The target was a DUF523 domain-containing protein from Bacillota.

Target sequence: MEVLVQKGYGILQLPCPETLALGICRPPMNYDDYNTTEHRKLCERLCDIPVQMIRRHHEAGDTLVGMIGIQDSPNCAISGRRGVFMEILLEQLEKVSLPLPRIEVPVEYSEGKPEVQTAFLHELDQWIKEND

Starting nanobody, numbered sequentially along its chain: DVQLVESGGGLVQPGGSLRLSCAASGDFLDVDNMGWYRQAPGKQRELVATISDSGYIRYADSVKGRFTISRDNAKNTVYLQMNSLRPEDTAVYYCNADVALRPRRYLDYWGQGTLVTVSS

All structures and outcomes here come from prediction, and no affinity was measured.

## Trial 1: positions 33 and 103

The binder received Asn33Phe in CDR1 and Pro103Arg in CDR3. Asn33 had rested against target Arg82, while Pro103 had grazed target Glu123. The modelled interaction got weaker, so the starting design remained the parent. Phe33 reached target Gly80 as well as Arg82, and Arg103 stayed peripheral. Binder Arg102 and Arg105 lost their salt bridges to target Glu123 as other pairings formed, a rearrangement that may have been costly.

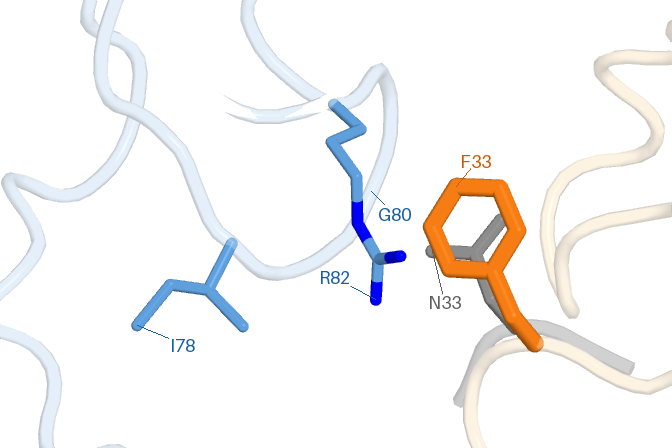
Asn33Phe near target Gly80 and Arg82, with the old side chain gray, the new one orange and target residues blue. These views use one predicted model apiece and draw its polar contacts as dashes; some don't hold up in repeat predictions, and the text doesn't count them.

## Trial 2: positions 54 and 105

Ser54Arg changed a binder residue at the fringe of target Gly80. Arg105Tyr replaced one that lay against target Ile103 and Trp127 and formed salt bridges with Glu123 and Glu130. The calculation disfavored the pair. Arg54 remained marginal, and Tyr105 met target Pro101 and Trp127 without the bridges. A neutral ring probably could not replace a positive charge beside these glutamates.

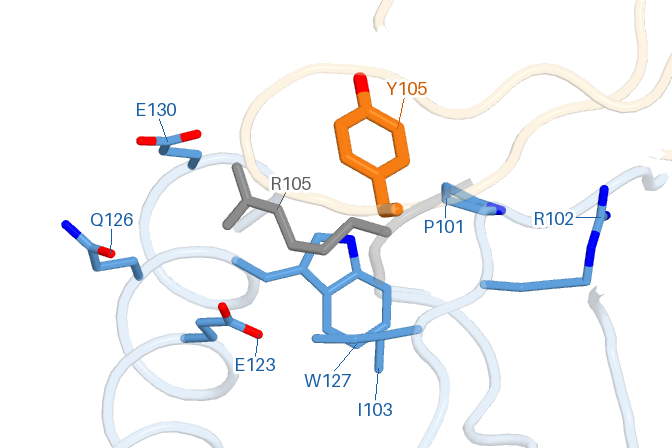
Arg105Tyr with target Pro101, Ile103, Glu123, Trp127 and Glu130.

## Trial 3: positions 56 and 107

The binder swaps were Tyr56Leu and Leu107Ile, whose original side chains touched target Arg81 and Pro101, respectively. A weaker modelled interaction followed. Leu56 still met Arg81, but Ile107 left Pro101 and only brushed target Arg102. Isoleucine branches closer to the backbone than leucine, which may have spoiled its fit.

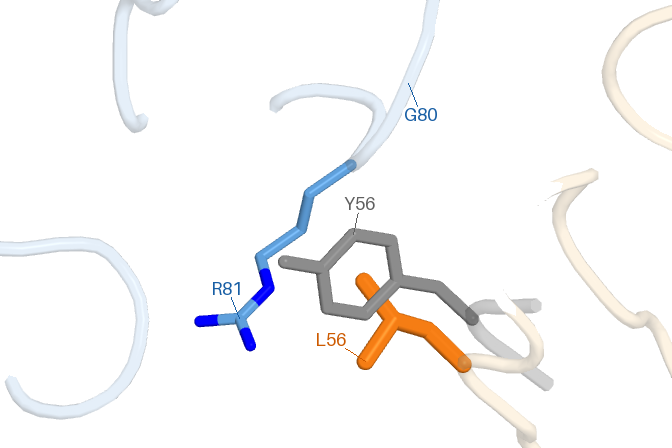
Tyr56Leu beside target Gly80 and Arg81.

## Trial 4: positions 104 and 106

Arg104Glu and Tyr106Phe altered the binder's CDR3 where its backbone hydrogen-bonded to a target strand, at Glu104 and Arg102. The old arginine also touched target Pro106, and the tyrosine target Ile78 and Ser79. This variant was strongly disfavored by the calculation. It could not be placed reliably, leaving its contacts unknown. Reversing a charge near the target's glutamates was one plausible cause.

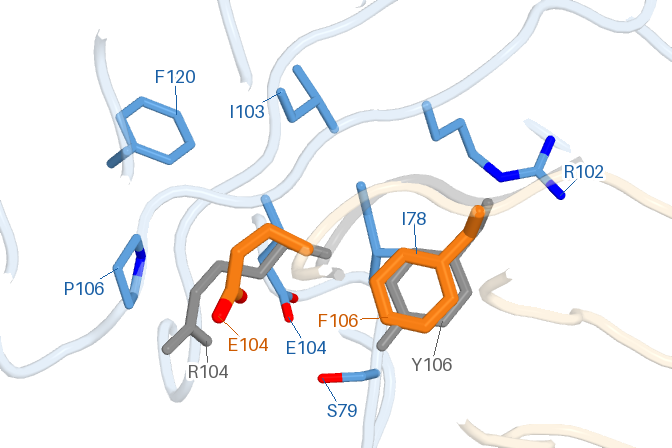
Arg104Glu and Tyr106Phe with target Ile78, Ser79, Arg102, Glu104 and Pro106.

## Trial 5: positions 106 and 108

Tyr106Ala was combined with Asp108Glu. Binder Tyr106 had covered target Ile78 and Ser79, and binder Asp108 had paired with target Arg102 while sitting near the like-charged Glu94. The modelled interaction became much weaker, with no dependable binding arrangement. Removing the ring may have left CDR3 unsupported, although the longer acid could also have contributed.

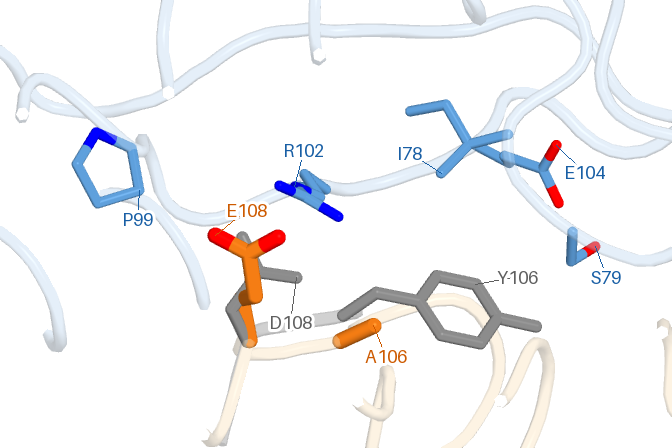
Tyr106Ala and Asp108Glu near target Ile78, Ser79 and Arg102.

## Trial 6: positions 56 and 98

The binder took Tyr56Thr and Asp98Leu. Tyr56 had leaned on target Arg81, and Asp98 had formed salt bridges with target Arg82 and Arg102. The modelled interaction weakened. Thr56 scarcely reached Arg81, and Leu98 exchanged the bridges for contact with target Ile78. That hydrophobic contact was probably poor compensation for taking a countercharge away from the arginines.

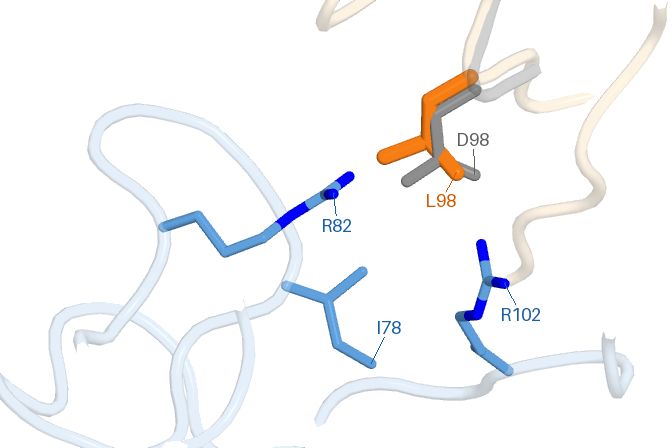
Asp98Leu among target Ile78, Arg82 and Arg102.

## Trial 7: positions 33, 104 and 107

Asn33Arg, Arg104His and Leu107Phe replaced binder residues lying against target Arg82, Pro106 and Pro101, respectively. The calculation favored the combination, which became the parent.

Arg33 gained a salt bridge to target Glu87, despite lying near the positive Arg82. His104 kept the backbone hydrogen bond to target Glu104 and added contact with Phe120, while Phe107 covered target Leu100 as well as Pro101. Broader ring packing on these nonpolar surfaces likely helped, but no swap was tested alone.

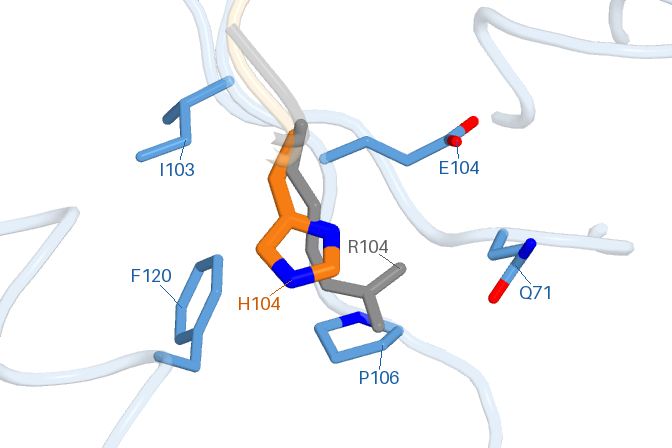
Arg104His with target Glu104, Pro106 and Phe120.

## Trial 8: positions 33, 104 and 107

Next came Arg33Trp, His104Ile and Phe107Gln. In the parent, Arg33 paired with target Glu87, His104 touched target Pro106 and Phe120, and Phe107 covered target Leu100 and Pro101. The modelled interaction came out weaker. Trp33 lost the salt bridge but hydrogen-bonded to the target Gly80 backbone. Ile104 traded Pro106 for target Ile103 and Glu123, and Gln107 kept only Pro101. The losses apparently outweighed the gains.

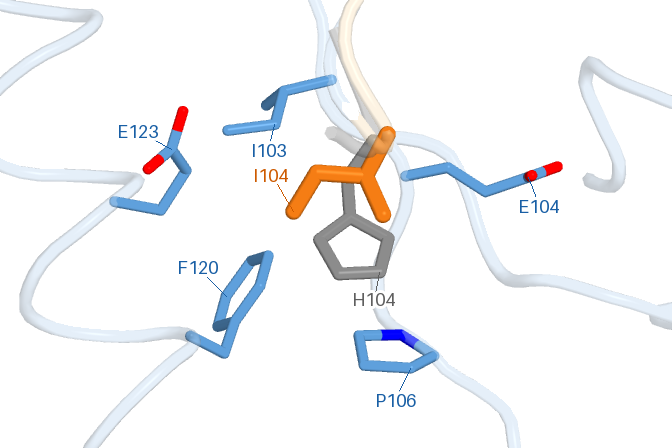
His104Ile amid target Ile103, Pro106, Phe120 and Glu123.

## Trial 9: positions 102 and 107

Arg102Val and Phe107Asn changed the binder's arginine paired with target Glu123 and its ring over target Leu100 and Pro101. The result was disfavored by the calculation. Val102 made no lasting contact, Asn107 touched only Pro101, and binder His104 slipped off target Phe120. Both the missing charge and a small polar residue on a nonpolar patch could have mattered.

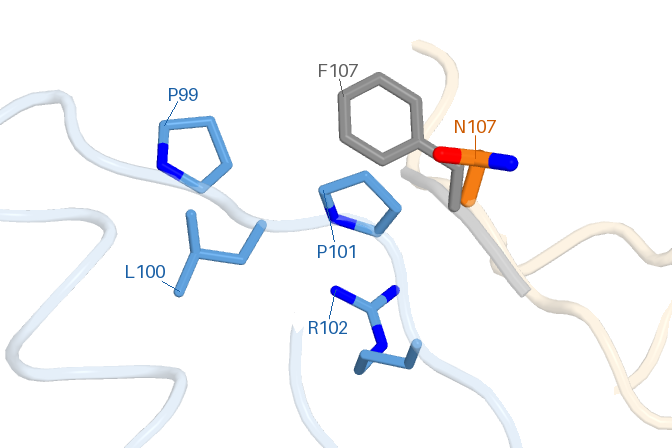
Phe107Asn beside target Pro99, Leu100 and Pro101.

## Trial 10: positions 56 and 106

The binder swaps were Tyr56Phe and Tyr106Met. Tyr56 had touched target Gly80 and Arg81, and Tyr106 target Ile78 and Ser79. Together the swaps weakened the modelled interaction. Met106 preserved its packing partners and the backbone hydrogen bond to target Arg102, while Phe56 lost only Gly80. So small a change in contacts did not clearly explain the outcome.

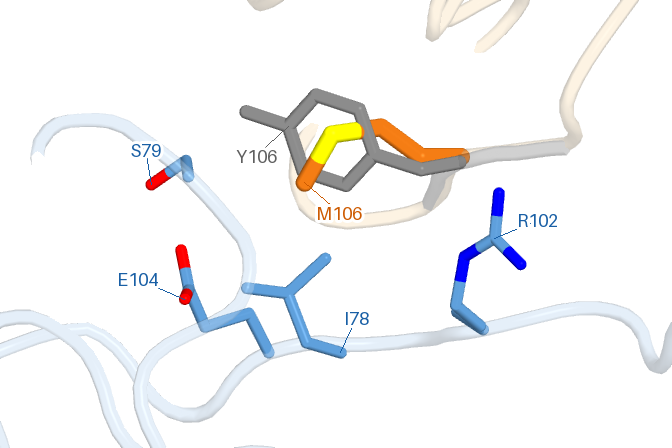
Tyr106Met with target Ile78, Ser79 and Arg102.

## Trial 11: positions 32 and 105

Asp32Phe accompanied Arg105Lys. Binder Asp32 had touched target Ser79 and hydrogen-bonded to the Gly80 backbone. Binder Arg105 had bridged target Glu123 and Glu130 while resting on Ile103 and Trp127. The calculation heavily disfavored this variant and gave no trustworthy placement. Phenylalanine cannot make that side-chain hydrogen bond, and lysine lacks arginine's flat guanidinium group, so either swap might have been responsible.

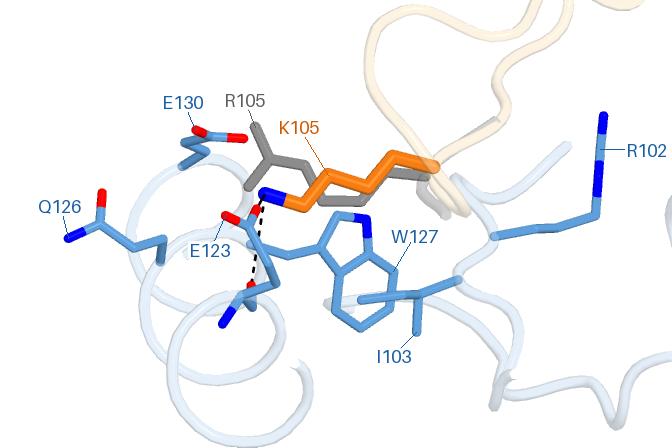
Arg105Lys among target Ile103, Glu123, Trp127 and Glu130.

## Trial 12: positions 32 and 98

Asp32Asn and Asp98Glu changed two binder acids, the first contacting target Ser79 and Gly80, the second bridging target Arg82 and Arg102. The modelled interaction got stronger, and both swaps were carried forward.

Asn32 hydrogen-bonded to the backbone of target Ile78 instead of Gly80, and Glu98 kept the bridges. Binder Tyr106 lost touch with target Ser79. An amide able to donate a hydrogen bond may have suited this target loop, or the longer acid may have reached the arginines more comfortably.

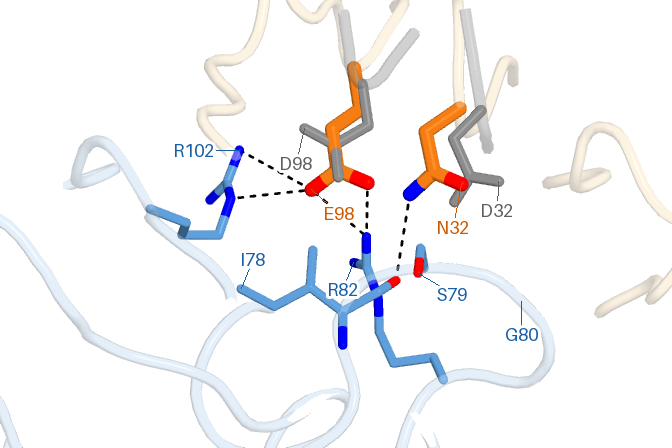
Asp32Asn and Asp98Glu with target Ile78, Ser79, Gly80, Arg82 and Arg102.

## Trial 13: positions 31 and 107

The binder received Val31Ile and Phe107Trp. Val31 had no persistent target contact, whereas Phe107 lay over target Leu100 and Pro101. Favored by the calculation, this design became the parent. Ile31 likewise made no lasting contact, but Trp107 extended the packing to target Pro99. The larger ring seemed the likelier cause, though an indirect effect of Ile31 remained possible.

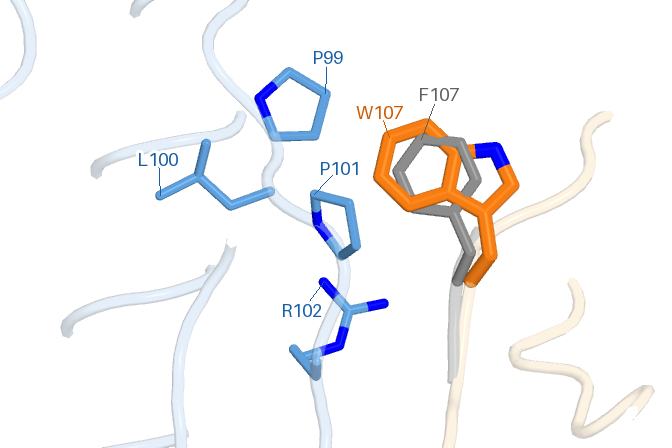
Phe107Trp beside target Pro99, Leu100 and Pro101.

## Trial 14: positions 105, 106 and 108

Arg105Ser, Tyr106Phe and Asp108Asn were made together in the binder. Arg105 had bridged target Glu123 and Glu130, Tyr106 had touched target Ile78, and Asp108 had paired with target Arg102. The modelled interaction was far weaker.

Ser105 hydrogen-bonded to Glu123, Phe106 retained Ile78 and its backbone hydrogen bond, and Asn108 made only glancing contacts. Binder Trp107 also lost target Pro99 and Leu100. Removing salt bridges on both sides of the aromatic residues probably loosened this stretch of CDR3.

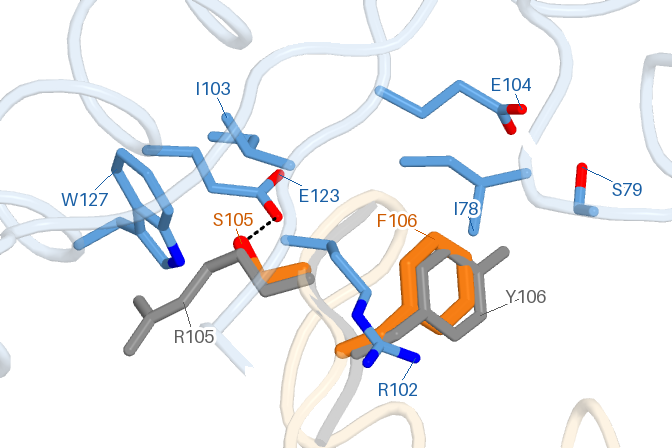
Arg105Ser and Tyr106Phe with target Ile78, Arg102, Glu123 and Trp127.

## Trial 15: positions 33, 56 and 105

The binder swaps were Arg33Ile, Tyr56Leu and Arg105Gln. Arg33 had rested on target Arg82 and Tyr56 on target Gly80 and Arg81, while Arg105 had paired with target Glu123 and Glu130. The calculation disfavored the set by a wide margin.

Ile33 hardly reached Arg82, and Leu56 kept only Arg81. Gln105 preserved packing against target Ile103 and Trp127 but offered just a hydrogen bond to Glu123. The lost charge, together with thinner contact along the target loop, likely accounted for the drop.

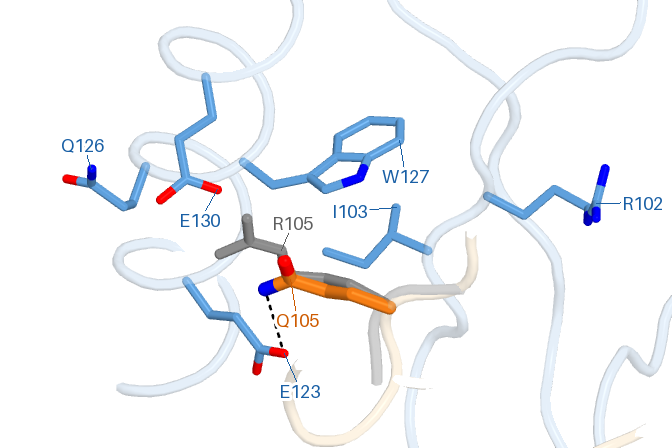
Arg105Gln near target Ile103, Glu123, Trp127 and Glu130.

## The resulting design

The best design came from trial 13, and its modelled interaction was much stronger than that of the starting nanobody. It carried Val31Ile, Asp32Asn, Asn33Arg, Asp98Glu, Arg104His and Leu107Trp. Its interface was predicted with confidence, although the earlier salt bridge from binder Arg33 to target Glu87 was no longer present.

Final sequence: DVQLVESGGGLVQPGGSLRLSCAASGDFLDINRMGWYRQAPGKQRELVATISDSGYIRYADSVKGRFTISRDNAKNTVYLQMNSLRPEDTAVYYCNAEVALRPHRYWDYWGQGTLVTVSS

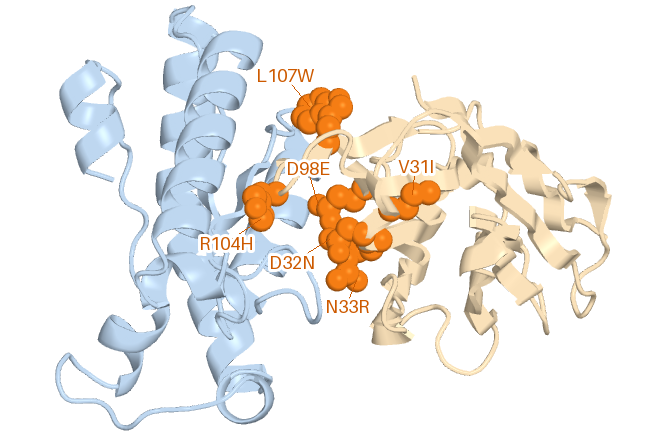
The whole final complex, with the target pale blue, the binder pale orange and side chains that differ from the start as orange spheres.

## What the predictions favored

The predictions favored a CDR3 that paired its backbone with the target strand from Arg102 to Glu104 and matched the surrounding charges. That meant an acid at binder position 98 for target Arg82 and Arg102, and aspartate at 108 for target Arg102. Binder arginines at 102 and 105 faced the acidic target helix, with Arg105 bridging Glu123 and Glu130 while lying against Ile103 and Trp127.

Rings supplied much of the preferred packing: binder Trp107 across target Pro99 to Pro101, His104 against target Pro106 and Phe120, Tyr106 on target Ile78, and Tyr56 along target Gly80 and Arg81. In CDR1, the favored design placed a small hydrogen-bonding residue, Asn32, by the target Ile78 backbone, with Arg33 beside it. Binder Arg45 and Trp110 met target Glu94, and binder Arg58 met target Glu87 and Glu91, but these were never varied.

Disfavored designs included those that neutralized binder positions 98, 102 or 108, put an acid at 104, or placed an amide or isoleucine at 107. Every replacement of Tyr56, Arg105 or Tyr106, even a conservative one, also belonged to a disfavored design. Because swaps always came in groups, these preferences remain inferences about individual positions.